The target was a DUF559 domain-containing protein from Parolsenella, or possibly one domain of it.

Target sequence: MDICLCDISALEHVRSSGTLLPELLDRPRASRLEGCGVPGGVELDDLVVGLGLRTRPVHLLVPDGVSTHGRPGVARHRRRAALPRGSLIRVAPNVLVTGPELTLCQLAARGDYDLVDVAKLAFELCGTYLLDQDPNSWQGFVNNEVSATTVSRIGAAARSLKGSKGVARINSMLPYVLDSSHSPMETALAMLFVLPQKLGGIGLKGARMNYAISGTNRLMDLAFPGDRVGLEYKGKQYHAIEQSGRDDRRQNEIAGRGWTILNVWHEDLCDDNLFALLEDSLLRALGHRFRPSAAFYERQRLLRSRLVPGLRSFS

Starting minibinder sequence: MSEEEQDQDMYEAVLEENLEDYREKVEVKGVSEEEAKEQFYKDLERDLSRYELELTEEQRKETEKKYFS

The predicted pose of the binder on its target:
Amino acid sequence: MDICLCDISALEHVRSSGTLLPELLDRPRASRLEGCGVPGGVELDDLVVGLGLRTRPVHLLVPDGVSTHGRPGVARHRRRAALPRGSLIRVAPNVLVTGPELTLCQLAARGDYDLVDVAKLAFELCGTYLLDQDPNSWQGFVNNEVSATTVSRIGAAARSLKGSKGVARINSMLPYVLDSSHSPMETALAMLFVLPQKLGGIGLKGARMNYAISGTNRLMDLAFPGDRVGLEYKGKQYHAIEQSGRDDRRQNEIAGRGWTILNVWHEDLCDDNLFALLEDSLLRALGHRFRPSAAFYERQRLLRSRLVPGLRSFS
Amino acid sequence: MSEEEQDQDMYEAVLEENLEDYREKVEVKGVSEEEAKEQFYKDLERDLSRYELELTEEQRKETEKKYFS
């Protein structure tokens, strides 16, 4: 009997790939659930423990007509419609996992996820990092040379899954998702400036992430190339004096090419006054007029509290 | 949406991404056009296989003519 992991279990599996993400993505593909079911509890536990999966219940995708017998520790997801080609990855002889696009569509249908959660997941899957679920992880994520998917591939998959749960929510958020984020904090930075005002983002257009500035070998973490404005996120580890010297030379080189660069320190995202100054500086550099309501600033503060570690300790 | 339309939709997404990567290799990273094109087709075929698609001979000829001639 085969199993097909989906939903939260598939997300855990892809996040567990670490630097082996390219190998996972290149494994054999399938689109049929024939032979998939819910094995006995010992057999199921052996399979998922062997894959390093700790999250319970185990989420299994099953074809129509599989038994409705209740199983402690299993969440069944039924699929009646045909699956898109290549939407399943064979990760072991008896184990399939939903690919990143189908997994995102299922996660987007979850009642415990809102649109900000959906966007954040999409940024991760389109970025070159995955959250590290090891509680002893020193930075909480692992970088890869590749992304699990892209904005355009998610779009294509969503069109092929039209009518499925979660697709409307994916289509709502996909215009605000950017490829190529390298870290959760780059994702947070992008979401704060790009998400729609209804969700507490500023709604800025034309952004690119890790954008190569022509003639410099430099990648700008978040860029508005049409305006030649960029932001570089400086984490707590960038406070070292050595980094300041290299940063000054980098800024001089880029300024000579007509770019305005804003350095963003972690504290600038945490402190309400510093964030207001950063926002004002960016909007002035873009020539952007922005006169939001008091209700917007409340939504913005809530968004920051969800995306930025340490916010409550500075407010 | 027909199966053929779904396949073409994914093919175009994968193709455009690999063309952008090729351009970056040549224009930013200084890879020779010959090396970048060889890697482009290798990566394109790999990426298409992730969706159970293949690069047909007709598609290869069209791509060569449109982007590399």

All structures and binding changes described here were computed, not measured, and reflect how a structure prediction model judged each variant's interface.

## Lys29Tyr

The Lys29Tyr swap, in the binder's first helix, was predicted to strengthen binding. The lysine had made no lasting contact with the target, whereas the tyrosine grazed target Ala212, Asn217 and Leu219. An aromatic ring may suit this partly nonpolar patch better than a charged chain, although the contacts were light. The swap was carried forward.

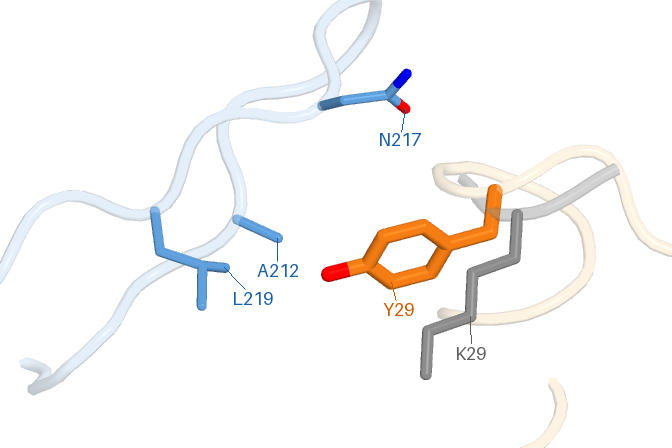
Lys29Tyr beside target Ala212, Asn217 and Leu219, with the old side chain in gray, the new one in orange and target residues in blue. Throughout, dashed lines are the polar contacts of just the one model drawn; only those that persist from model to model count as bonds in the text.

## Arg50Trp

Predicted binding was weaker with Arg50Trp, in the binder's second helix. Tryptophan preserved the packing against target Leu25 and Arg29 and the backbone hydrogen bond to Arg29. However, the salt bridge to target Asp26 became a hydrogen bond, and binder Arg46 lost its contact with that aspartate. Asp26 probably favors a positive partner, even though Arg50 lay close to the like charges of target Arg29 and Arg153.

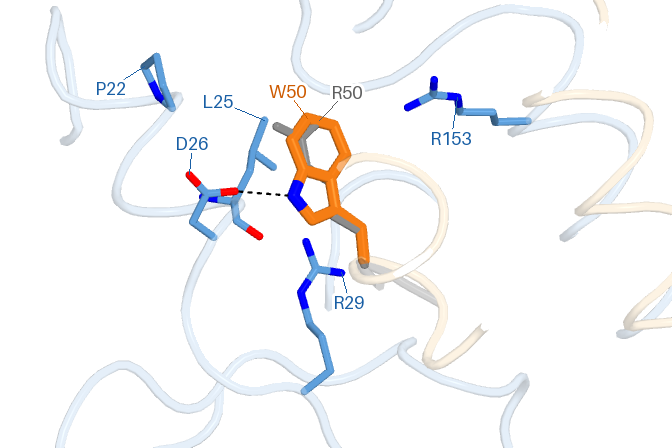
Arg50Trp with target Pro22, Leu25, Asp26, Arg29 and Arg153.

## Val14Ala

The first-helix mutant Val14Ala was predicted to bind far more weakly than the best design so far. Valine had only brushed target Arg153; alanine made no consistent contact, while binder Ala13 gained packing against that arginine. These small changes do not explain so large a loss.

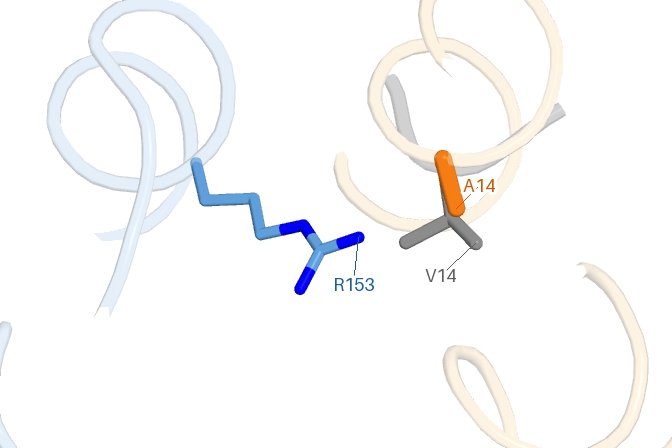
Val14Ala next to target Arg153.

## Glu52Lys

In the loop after the binder's second helix, Glu52Lys was predicted to be very damaging. Glutamate had rested against target Arg29, Ala30, Arg85 and Gly86, hydrogen bonding to the Gly86 backbone and, through its own backbone, to Arg85. Lysine gave up those bonds and the Ala30 contact, bonding instead to the Arg29 backbone, and binder Arg50 stopped packing against Arg29. A positive charge may be unwelcome between these target arginines.

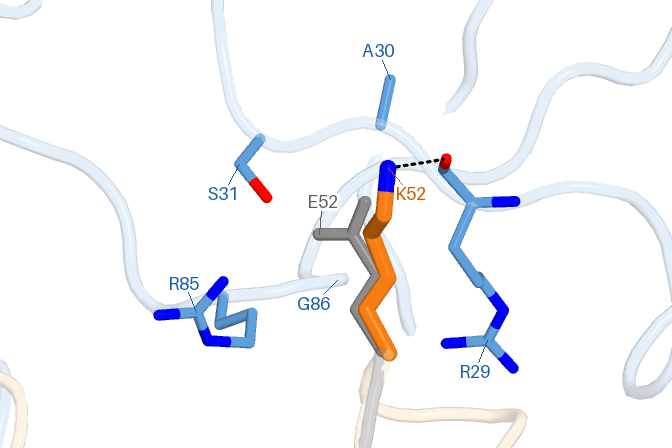
Glu52Lys among target Arg29, Ala30, Ser31, Arg85 and Gly86.

## Met10Asp

Met10Asp was predicted to weaken binding greatly. From the binder's first helix, methionine had lain against Arg153 and Ala156 on a target helix. The mutant could not be placed with confidence, so its contacts are unknown, but a short, charged side chain is a poor substitute for a long, nonpolar one.

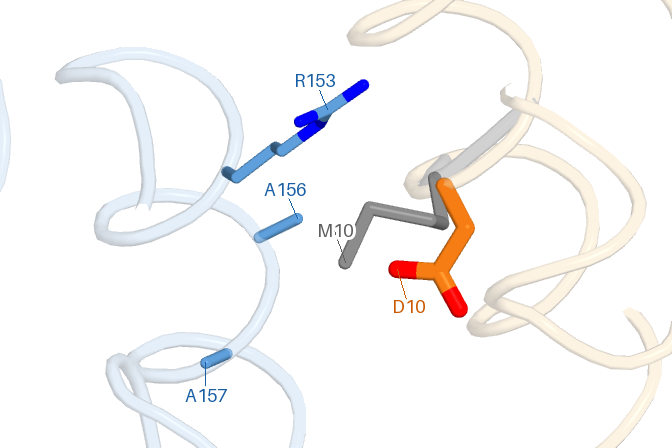
Met10Asp with target Arg153, Ala156 and Ala157.

## Tyr51Glu

Predicted binding fell sharply with Tyr51Glu, in the binder's second helix. Tyrosine had hydrogen bonded to target Glu101 and packed against both Glu101 and Arg153. No reliable arrangement emerged for the mutant. The swap removed the ring and would plausibly have set one negative charge against another.

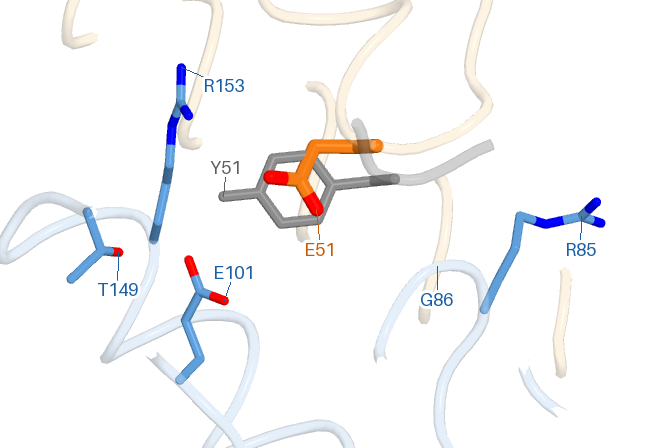
Tyr51Glu with target Arg85, Gly86, Glu101, Thr149 and Arg153.

## Met10Gly

The Met10Gly mutant was predicted to bind much more weakly, and its position on the target was uncertain. Glycine has no side chain to cover target Arg153 and Ala156, and it tends to destabilize helices. Together with the aspartate result, this suggested that methionine's packing, and perhaps its support of the helix, mattered.

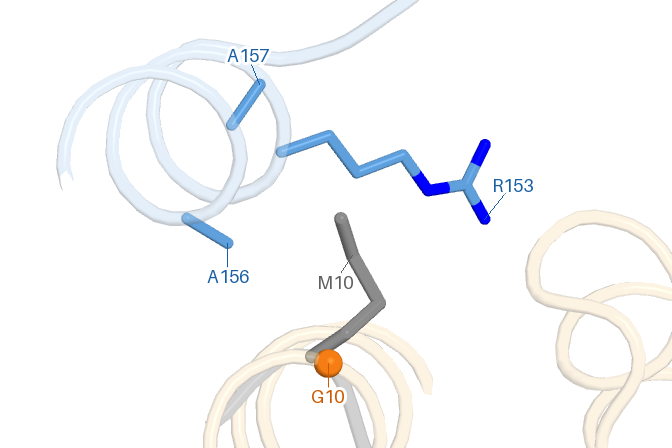
Met10Gly with target Arg153, Ala156 and Ala157.

## Asp47Lys

Reversing a charge in the binder's second helix with Asp47Lys was predicted to weaken binding. Aspartate had packed against target Arg153 and formed a salt bridge with it, while lysine found no stable partner. Binder Glu17 also lost its hydrogen bond to target Ser152 and its packing against Arg153. The arginine appeared to prefer an acid at position 47.

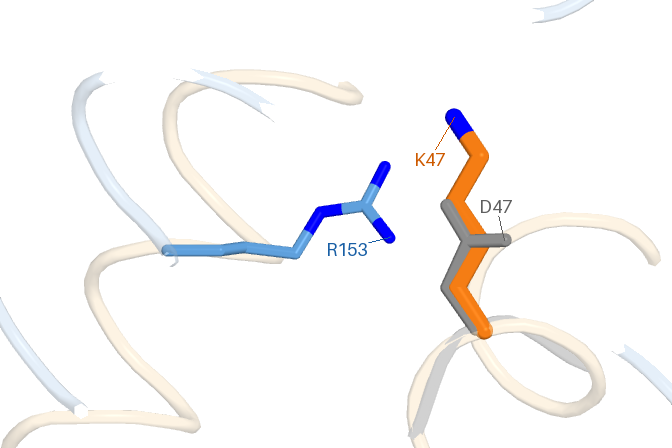
Asp47Lys beside target Arg153.

## Gln6Met

Gln6Met, early in the binder's first helix, was predicted to be damaging. Both side chains rested against target Ser160, so the contacts offered no clear explanation. A polar amide may simply be a better neighbor for the serine hydroxyl.

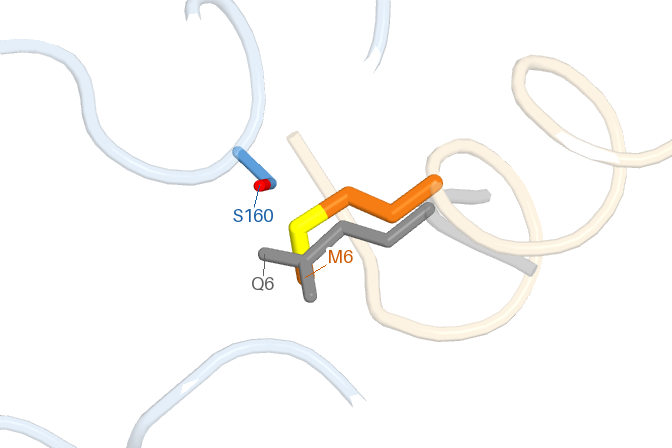
Gln6Met beside target Ser160.

## Tyr51Arg

With Tyr51Arg, predicted binding was far weaker. Arginine could in principle pair with target Glu101, but the mutant yielded no trustworthy binding geometry. Loss of the tyrosine ring and repulsion from target Arg153 were both possible causes.

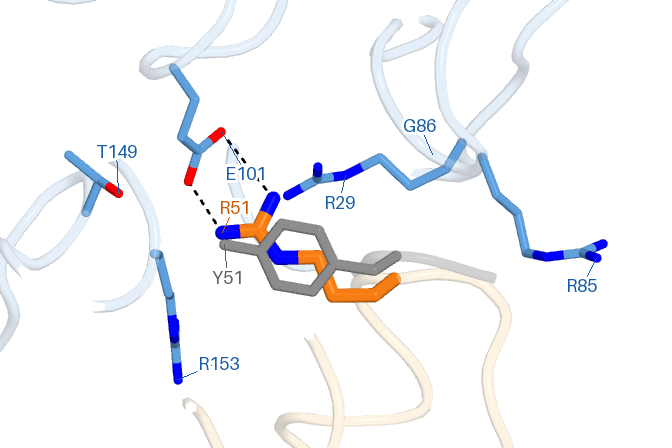
Tyr51Arg with target Arg29, Arg85, Gly86, Glu101, Thr149 and Arg153.

## Tyr51Trp

The Tyr51Trp swap was predicted to be highly damaging and again left the binder's placement in doubt. Aromatic character alone was therefore not enough. Since glutamate, arginine and tryptophan all fared badly, the site probably depends on tyrosine's particular shape and on a hydroxyl that reaches target Glu101.

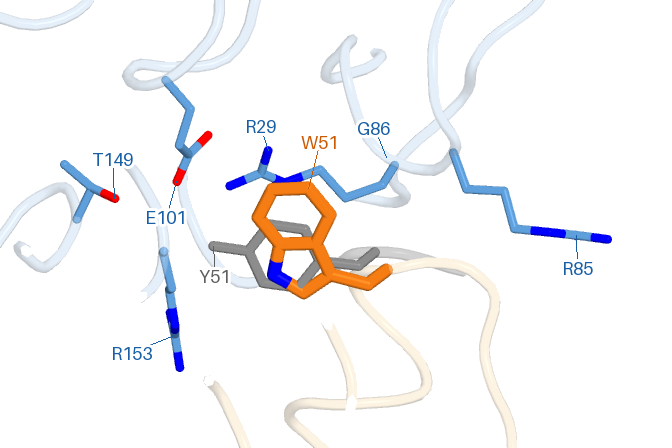
Tyr51Trp with target Arg29, Arg85, Gly86, Glu101, Thr149 and Arg153.

## Glu17Asp

The first-helix mutant Glu17Asp was predicted to bind more tightly than the best design so far, which still carried only Lys29Tyr. Aspartate kept the hydrogen bond and packing with target Thr150 and the salt bridge to Arg153, but lost glutamate's hydrogen bond to Ser152 and its packing against Arg153. Meanwhile, binder Met10 gained contact with target Ala157, and binder Ala13 and Val14 settled against Arg153. The shorter acid may have let the helix sit closer while preserving the charge pair. The swap was kept.

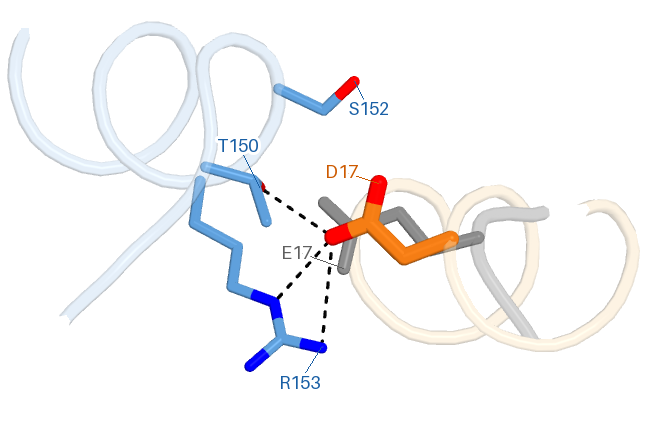
Glu17Asp with target Thr150, Ser152 and Arg153.

## Glu16Lys

At the adjacent binder position, Glu16Lys was predicted to be advantageous. Glutamate and lysine each only skimmed target Ser152, and a salt bridge between binder Glu20 and target Arg208 disappeared, so the contacts did not account for the gain. A positive residue might ease repulsion within this very acidic helix. Lys16 joined Tyr29 and Asp17 in the best design so far.

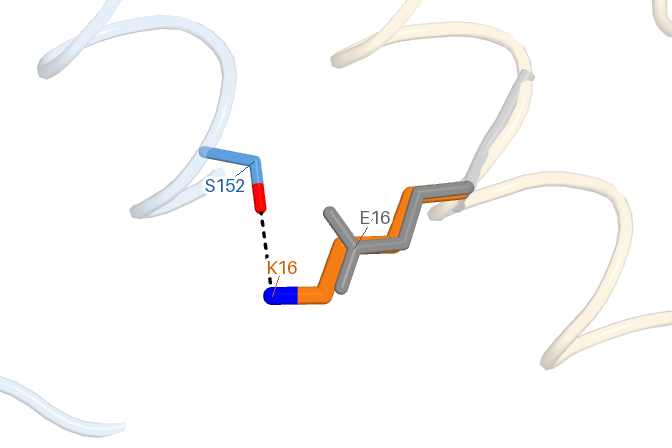
Glu16Lys beside target Ser152.

## Lys16Arg

Lys16Arg left predicted binding about the same. Arginine formed a hydrogen bond to target Ser152, which lysine had scarcely reached, yet this brought no clear benefit. Charge may matter more than direct contact at this position. Lysine was retained.

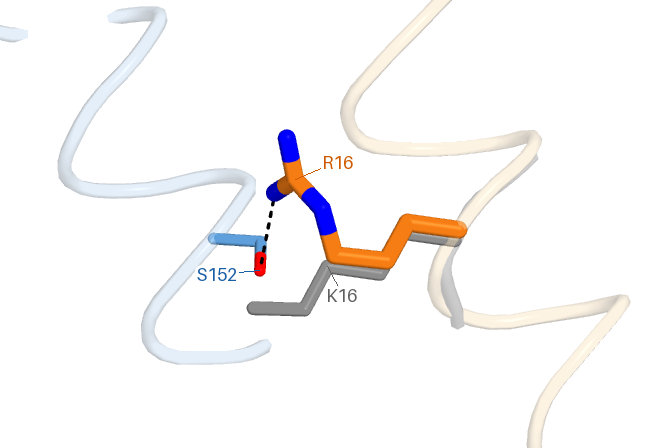
Lys16Arg beside target Ser152.

## Glu52Trp

The loop swap Glu52Trp was predicted to weaken binding severely. Tryptophan kept the packing against target Arg29, Ala30 and Gly86, extended it to Ser31 and Arg85, and preserved the backbone hydrogen bond to Arg85. The bond to the Gly86 backbone was lost. Touching more of the target did not help, perhaps because the bulky ring fitted awkwardly between its loops.

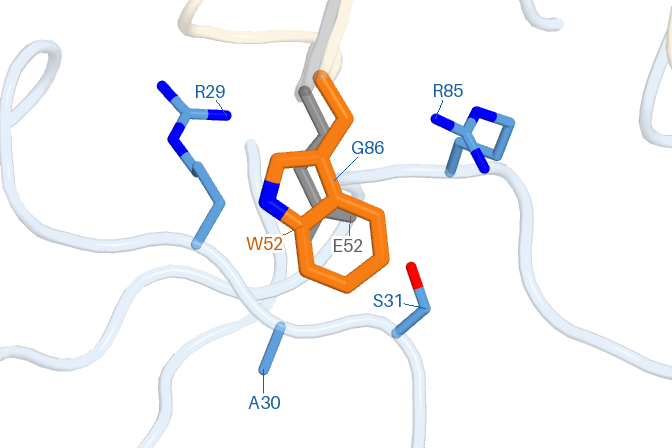
Glu52Trp among target Arg29, Ala30, Ser31, Arg85 and Gly86.

## Glu52Pro

Glu52Pro was predicted to be tolerated, with binding essentially unchanged. Proline lay against target Arg29, Arg85 and Gly86 and kept the backbone hydrogen bond to Arg85, but lost the Ala30 contact and the bond to Gly86. Binder Arg50 no longer packed against target Arg29 or held its charge near it, and binder Arg46 gained a salt bridge to target Asp26, which may have compensated.

Neither the negative charge nor the Gly86 bond thus seemed essential, leaving positive charge and bulk as likelier problems for lysine and tryptophan, respectively. Glutamate stayed in place.

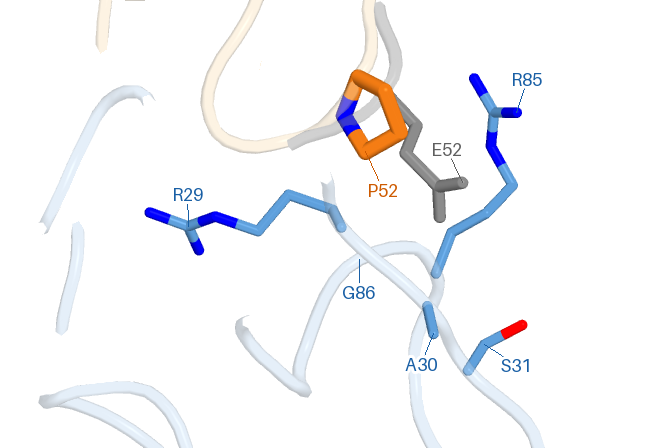
Glu52Pro among target Arg29, Ala30, Ser31, Arg85 and Gly86.

## The design and the target's preferences

The best design overall was Glu16Lys/Glu17Asp/Lys29Tyr. Its interface was modelled with confidence, and its predicted binding was far stronger than that of the starting minibinder.

Final sequence: MSEEEQDQDMYEAVLKDNLEDYREKVEVYGVSEEEAKEQFYKDLERDLSRYELELTEEQRKETEKKYFS

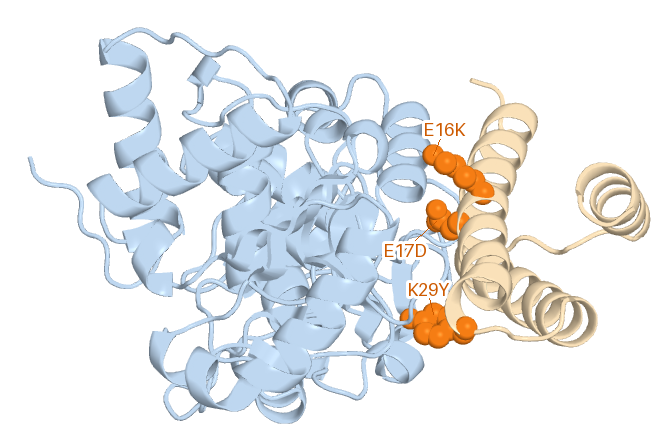
The whole final complex, with the target in pale blue, the binder in pale orange and the side chains of Lys16, Asp17 and Tyr29 as orange spheres.

The predictions favor a binder that surrounds target Arg153 with both acids and packing surfaces. Aspartates at binder positions 17 and 47 supply the salt bridges, with the shorter acid preferred at 17. Met10, Ala13, Val14 and Tyr51 supply packing, and Tyr51 also hydrogen bonds to target Glu101.

Around this center, the predictions favor arginine at binder position 50 facing target Asp26, glutamine at 6, lysine or arginine at 16, tyrosine at 29, and glutamate or proline at 52. Binder Glu3 and Asp7 paired with target Arg85, and binder Asp9 with target Arg159, but these positions were never varied.

The predictions argue against trimming the binder's nonpolar side chains at 10 and 14, replacing Tyr51, putting lysine at 47 or 52 near the target's arginines, and introducing tryptophan at 50 or 52.